Student: What is the target?

Tutor: A WXG100 family type VII secretion target from an Anaerolineae bacterium, possibly just one domain of the protein.

Student: Here is its sequence: MSYEEIKLDYGKAEAMIQSFNAGKQQLEQTNSQMKKIADQLQSGALLGKGGQAFTEAITGSLVPSIDKLTEKFEELAGDVQAAINYMQQADRRAKSKF

And here is the starting minibinder: DEDPEELVEEISEQFSGLVPEVQEALKDMAAFAEEYGDEIDPELLEKIEQNIEKTGKQLKAFGDDIDDLKSFLADVAFAAALAR

In silico complex, binder last:
């Protein structure tokens, strides 16, 4: 067991936080675009029952599912930070005993 | 503060169904686009297809990120156990 192994894990953890935050932003942009597409379908781009079914699939299924995923991305970024803090505390305790 | 081993289990349980849920919604959207695509403005259809593809790539990247997170937390738990 060495400090270098823990140090490498910290760098990987920081990259994960950045990736989850970027993923959240990208999914939020996708949802915004899908909501605009649903509005266009409802306003006449695809009239009748096809347009209603398509917009319901977007607003009733896809958008809520993506919202759940973006909320989880925010939670995962926090979980990674908690893991970083836990590792840093374990390192300080090990060093203080010498 | 949560134990890294507990985080690994929690992450695995919480996400076992969430990614497939979004993937199934994307498959439904693709089926609708294929079925009704000839009735849709071609520019709007292209935007729909681009968003489906972009979301699918994000889900694949997310799966890789979750695998990386689980491996990292396992390493943290192992290092903590050896320090005791």
């Amino acid at each position: 067991m060495s400090y270098e192994e823990i140090k490498l894990d910290y760098g990987k953890a920081e990259a994960m936080i950045q990736s989850f935050n970027a993923g959240k932003q990208q999914l939020e942009q996708t949802n915004s675009q899908m909501k605009k597409i649903a509005d266009q379908l409802q306003s006449g781009a695809l009239l009748g029952k096809g347009g209603q079914a398509f917009t319901e699939a977007i607003t009733g299924s896809l958008v809520p599912s993506i919202d759940k995923l973006t909320e989880k991305f925010e939670e995962l970024a926090g979980d990674v930070q908690a893991a970083i803090n836990y590792m840093q505390q374990a390192d300080r305790r090990a060093k203080s005993k010498f | 503060d949560e134990d890294p081993e507990e985080l690994v289990e929690e992450i695995s349980e919480q996400f076992s169904g969430l990614v497939p849920e979004v993937q199934e919604a994307l498959k439904d959207m693709a089926a609708f686009a294929e079925e009704y695509g000839d009735e849709i403005d071609p520019e709007l259809l292209e935007k729909i297809e681009q968003n489906i593809e972009k979301t699918g790539k994000q889900l694949k990247a997310f799966g890789d990120d979750i695998d990386d997170l689980k491996s990292f937390l396992a390493d943290v738990a192992f290092a903590a156990a050896l320090a005791r």

Where do they meet?

Tutor: The binder's two helices lie along the target's helices, over a hydrophobic strip that includes target Phe20, Phe54, Leu62 and Leu76, with polar residues at its edges. Every structure and outcome here is a computational prediction, with no laboratory measurement behind it.

Student: Assume the binder has tyrosine in place of Phe62. Is binding predicted to drop?

Tutor: Yes, it is predicted to drop. Phe62 rests against target Phe20, Phe73 and Leu76, while the mutant has no reliable placement. An added hydroxyl may be hard to accommodate among those nonpolar side chains. The start remains the running best.

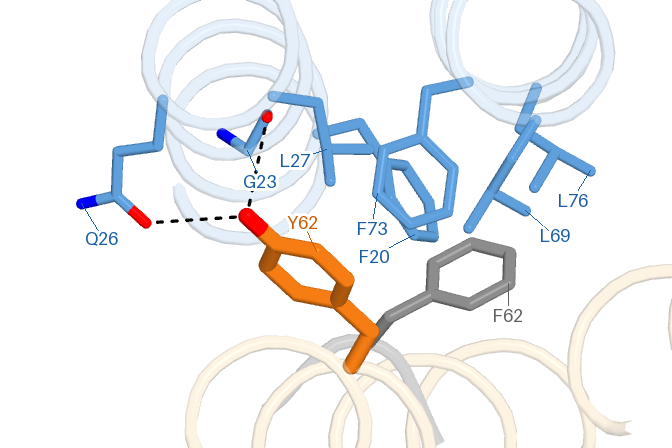
Tyrosine in place of binder Phe62 near target Phe20, Phe73 and Leu76, with the old side chain gray, the new one orange and target residues blue. Throughout, dashed lines are the polar contacts of just the one model drawn; some don't hold up in repeat predictions, and the text doesn't count them.

Student: With leucine in place of Pro4 and glutamine in place of Arg84, does predicted binding go down?

Tutor: Yes, it goes down, so neither stays. Pro4 sits against target Tyr86, which Arg84 only grazes. The mutant's position on the target is uncertain, and the two effects cannot be separated.

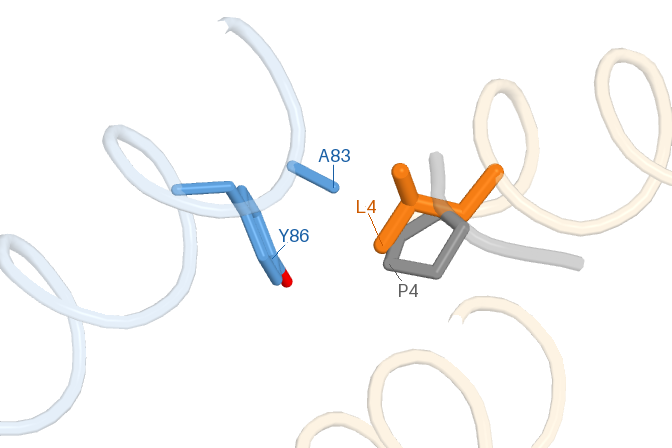
Leucine in place of binder Pro4, with target Ala83 and Tyr86.

Student: Suppose we swap in isoleucine for Leu7 and leucine for Ala33. Is that a predicted upgrade?

Tutor: No, a downgrade, with no dependable binding arrangement. Leu7 lies against target Asp79, and Ala33 brushes target Phe54. Isoleucine suits helices less well, and leucine needs more room than alanine, so either could be responsible.

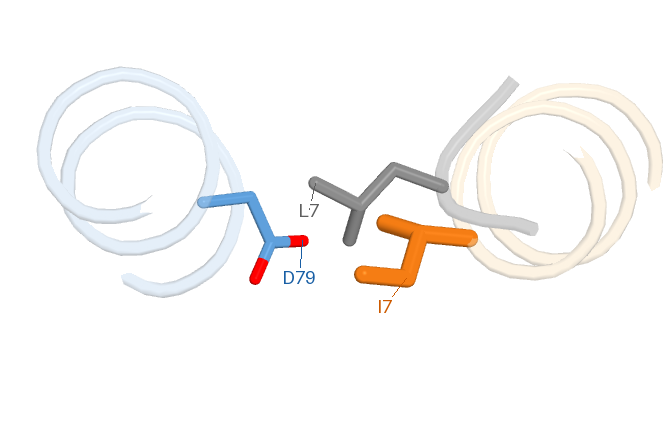
Isoleucine in place of binder Leu7, with target Asp79.

Student: Take glutamate in place of Tyr36. Is binding expected to weaken?

Tutor: Yes, it is expected to weaken. Tyr36, on the first helix, covers target Gly50, and the mutant cannot be placed with confidence. Glycine leaves backbone exposed, which a flat ring probably covers better than a charged carboxylate does.

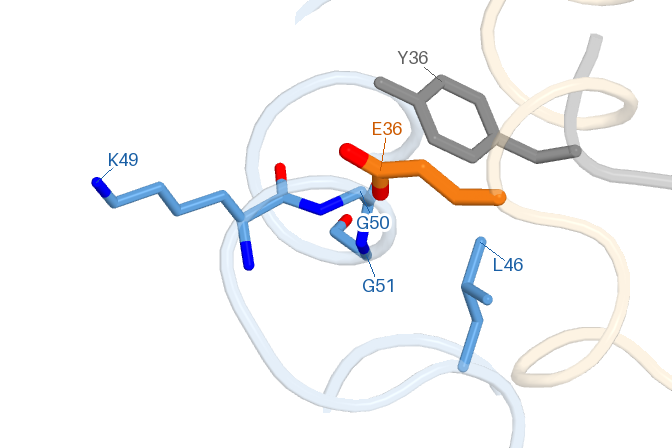
Glutamate in place of binder Tyr36, laid onto the earlier design's pose, with target Leu46, Lys49 and Gly50.

Student: After alanine in place of Leu18 and aspartate in place of Gln58, does modelled binding fall?

Tutor: Yes, it falls, and we keep the starting design. Leu18 touches target Lys68, Leu69 and Lys72, while Gln58 hydrogen bonds to target Gln26 and leans on Leu27. No trustworthy arrangement emerges, and this pair alone cannot show which substitution matters.

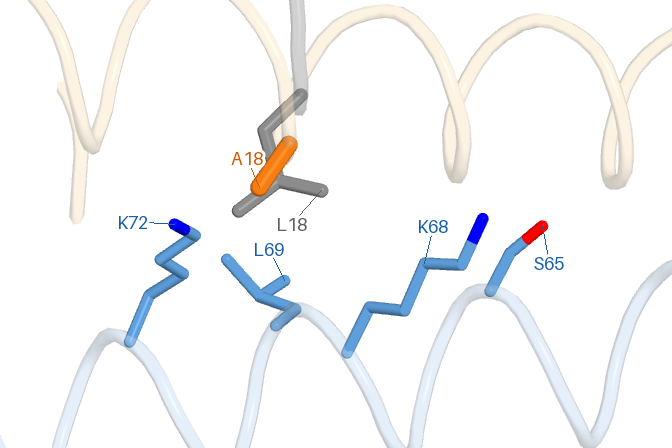
Alanine in place of binder Leu18, with target Lys68, Leu69 and Lys72.

Student: Would serine in place of Glu21, with phenylalanine in place of Leu69, be a predicted upgrade?

Tutor: No, a downgrade, again without a credible placement. Glu21 hydrogen bonds to target Ser65 and forms a salt bridge with Lys68. Binder Leu69 nestles among target Met16, Phe20 and Val80. Losing the charge pair could hurt, as could crowding that patch with a ring.

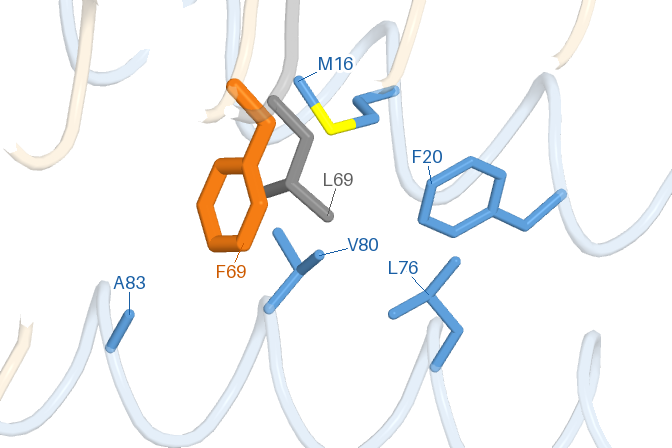
Phenylalanine in place of binder Leu69, with target Met16, Phe20 and Val80.

Student: Assume alanine in place of Leu18, by itself. Is binding predicted to drop?

Tutor: No, it is predicted to rise, and this becomes the running best. Of the old target partners, alanine keeps only Lys72. Elsewhere, binder Met29 gains target Met34 and binder Ala33 settles onto target Phe54, although binder Gln58 loses its hydrogen bond and binder Glu10 nears the like-charged target Asp79. Perhaps less bulk lets the helices seat better. This also points to aspartate at 58 as the trouble in the earlier pair.

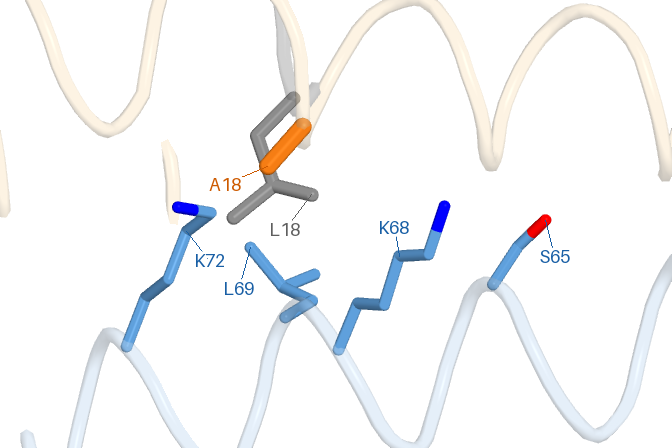
Alanine in place of binder Leu18, with target Ser65, Lys68, Leu69 and Lys72.

Student: With isoleucine in place of Asn51 and glutamate in place of Asp68, does predicted binding go down?

Tutor: No, it goes up, and both carry forward. On the second helix, Asn51 touches target Met34, while isoleucine reaches Gln33 too. Asp68 hardly meets target Met16, but the longer glutamate rests on it and forms a salt bridge with target Lys12. Added nonpolar surface and added reach are both plausible reasons.

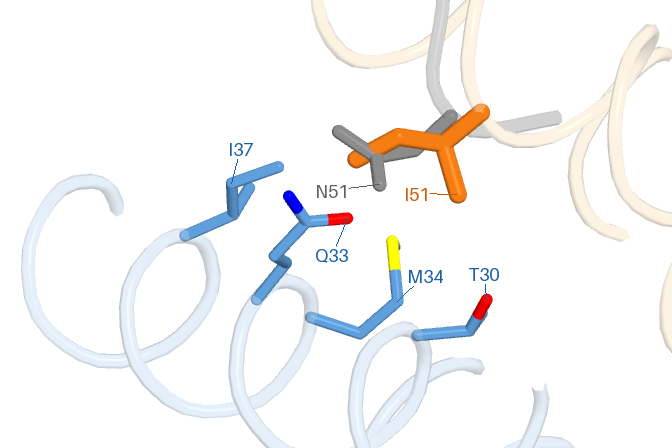
Isoleucine in place of binder Asn51, with target Gln33, Met34 and Ile37.

Student: Suppose glycine goes in place of Ala79. Is that an expected upgrade?

Tutor: No, more of a wash, so alanine stays. Ala79 touches target Tyr3, Ile6 and Leu8, whereas glycine only skims target Met87. Binder Phe72 gains target Lys12, and binder Gln58 loses target Leu27. The contacts near the start of the target chain seem dispensable.

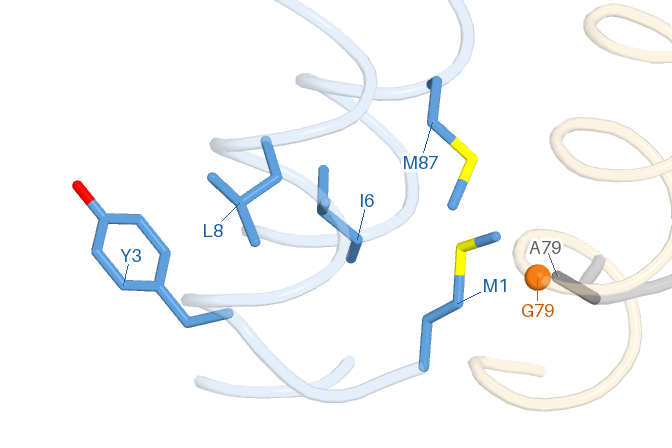
Glycine in place of binder Ala79, with target Tyr3, Ile6, Leu8 and Met87.

Student: Take phenylalanine in place of Leu82. Is binding predicted to drop?

Tutor: No, it is predicted to stay level, and the running best stands. Leu82, near the binder's end, just brushes target Ile6, and phenylalanine finds no lasting partner. A larger hydrophobic group presumably offers little without a surface to cover.

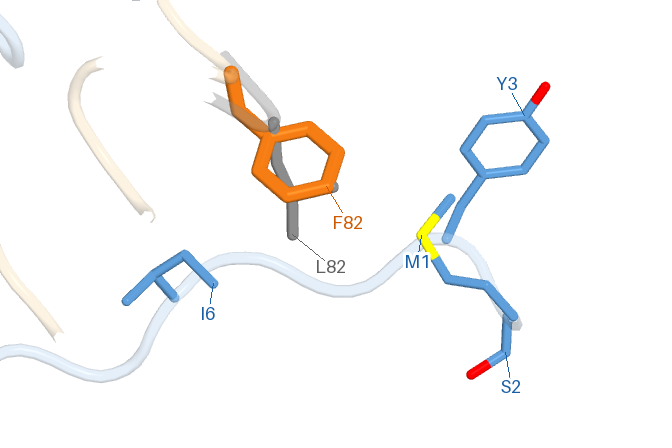
Phenylalanine in place of binder Leu82, with target Tyr3 and Ile6.

Student: After asparagine in place of both Asp1 and Gln58, does computed binding go down?

Tutor: No, it goes up, giving a new running best. Asp1 has no stable contact, while Asn1 makes a backbone hydrogen bond to target Asp79. Gln58 by now hydrogen bonds to target Gln26 and the Gly23 backbone, and the shorter Asn58 keeps the backbone bond. Binder Thr55 gains a hydrogen bond to target Thr30, while binder Leu44 loses target Leu41. Neither substitution can take sole credit, though a neutral amide seems to suit position 58 better than aspartate's charge.

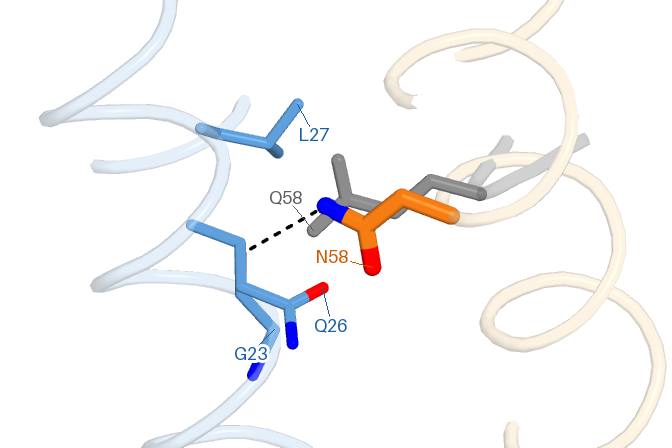
Asparagine in place of binder Gln58, with target Gly23, Gln26 and Leu27.

Student: Suppose we swap in valine for Met29. Is that a predicted upgrade?

Tutor: Yes, an upgrade, and it joins the running best. Met29 spans target Met34, Phe54, Ala57 and Ile58. Valine keeps Ala57 and Ile58 and adds Leu62. Binder Ala33 now meets target Phe54 and binder Val76 meets target Leu8, though binder Leu69 loses target Met16. A compact hydrophobic side chain may let the helices nest more closely.

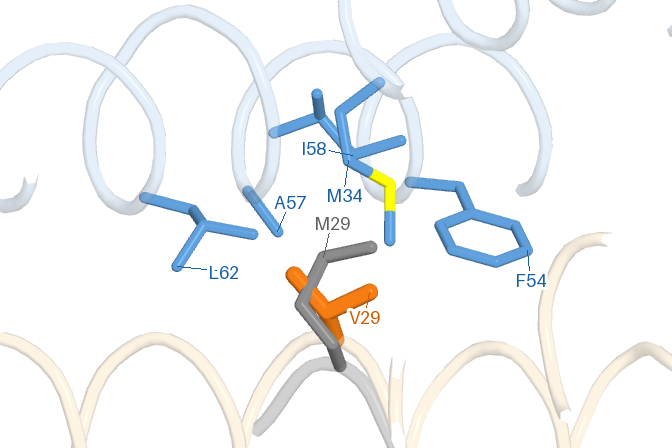
Valine in place of binder Met29, with target Met34, Phe54, Ala57, Ile58 and Leu62.

Student: Assume arginine in place of both Glu39 and Lys54. Is binding predicted to drop?

Tutor: No, it is predicted to hold level, so neither is kept. Glu39 lies against target Leu46, while Arg39 only grazes Ala45 and Leu46. Lys54 scarcely reaches target Gln29, but Arg54 hydrogen bonds to target Thr30 and Gln33. The changes might cancel, or both might matter little.

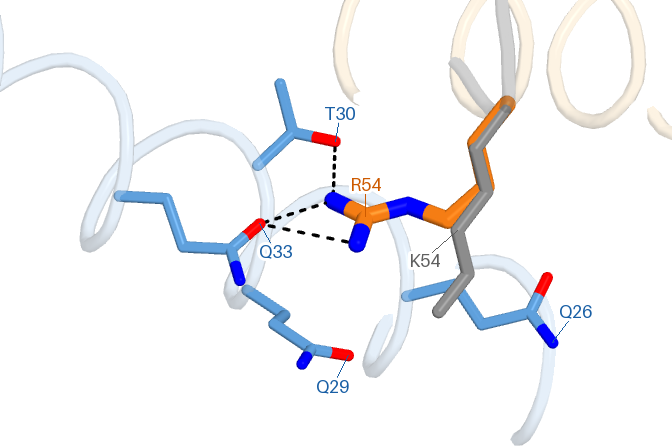
Arginine in place of binder Lys54, with target Gln29, Thr30 and Gln33.

Student: With serine in place of Phe62, does predicted binding go down?

Tutor: No, it stays about level, and phenylalanine remains. The ring rests on target Phe20, whereas serine touches Phe73. Binder Leu69 regains target Met16, but other contacts vanish, including the hydrogen bond from binder Asp65 to target Ser19. Since serine also has a hydroxyl, tyrosine's problem may be a hydroxyl on a bulky ring, although the surrounding design differs too.

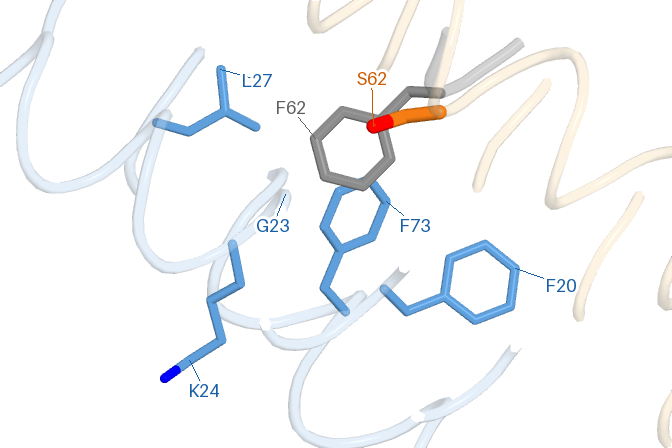
Serine in place of binder Phe62, with target Phe20, Leu27 and Phe73.

Student: Would arginine in place of Glu39, with asparagine in place of Ala83, be a modelled upgrade?

Tutor: No, a wash, leaving the running best unchanged. Arg39 again loosens the contact with target Leu46, and neither residue at binder position 83 engages the target consistently. Binder Leu69 picks up target Met16 as binder Leu7 loses target Val80. Both substituted positions appear tolerant.

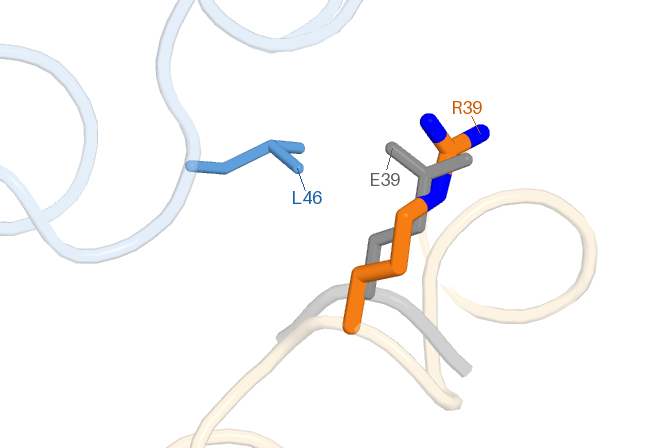
Arginine in place of binder Glu39, with target Leu46.

Student: Take glycine in place of Asp38 and arginine in place of Lys54. Is binding expected to weaken?

Tutor: No, it is expected to stay level, and neither carries forward. Binder position 38 has no steady partner either way. Arg54 again hydrogen bonds to target Thr30 and Gln33. Such bonds at an edge may do little more than replace bonds to water.

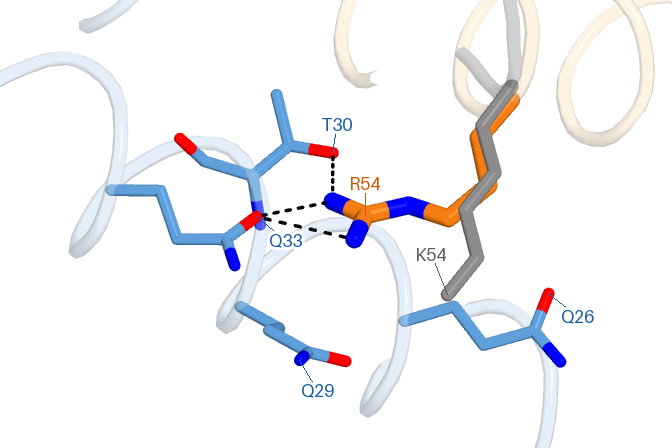
Arginine in place of binder Lys54, with target Gln26, Gln29, Thr30 and Gln33.

Student: Which design is best overall?

Tutor: The one carrying Asn1, Ala18, Val29, Ile51, Asn58 and Glu68. It is predicted to bind far better than the start, with a confidently modelled interface, although Asn1's hydrogen bond and Glu68's salt bridge no longer appear.

Its sequence is: NEDPEELVEEISEQFSGAVPEVQEALKDVAAFAEEYGDEIDPELLEKIEQIIEKTGKNLKAFGDDIDELKSFLADVAFAAALAR

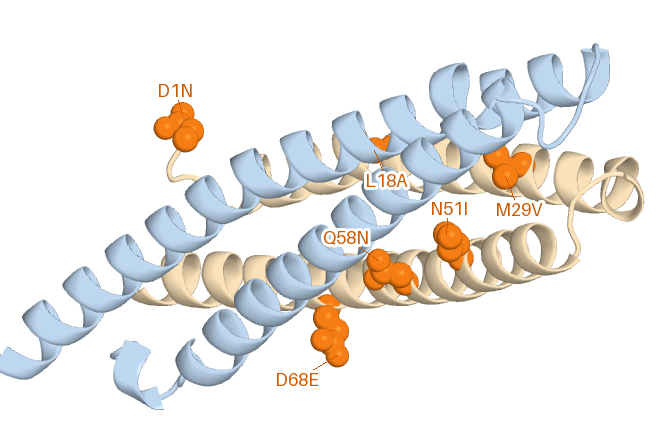
The whole final complex, with the target pale blue, the binder pale orange and side chains that differ from the start as orange spheres.

Student: So what does this target want from a binder?

Tutor: The predictions favor a close hydrophobic fit along both helices. On the first, binder Phe15, Val22, Val29 and Phe32 cover the target's strip from Phe54 to Leu76. On the second, binder Ile48, Ile51, Leu69 and Phe72 cover target Ile37, Met34, Phe20 and Met16. Smaller side chains are favored at binder positions 18 and 29, and tyrosine over glutamate at 36.

At the edges, the best model pairs binder Glu21 with target Lys68, and has Thr55, Asn58 and Asp65 hydrogen bonding to target Thr30, Gly23 and Ser19, respectively.

The predictions argue against tyrosine at binder position 62, glutamate at 36 and probably aspartate at 58. Extra bulk at 82 brings no predicted gain, nor do the mutants with arginine at 39 or 54.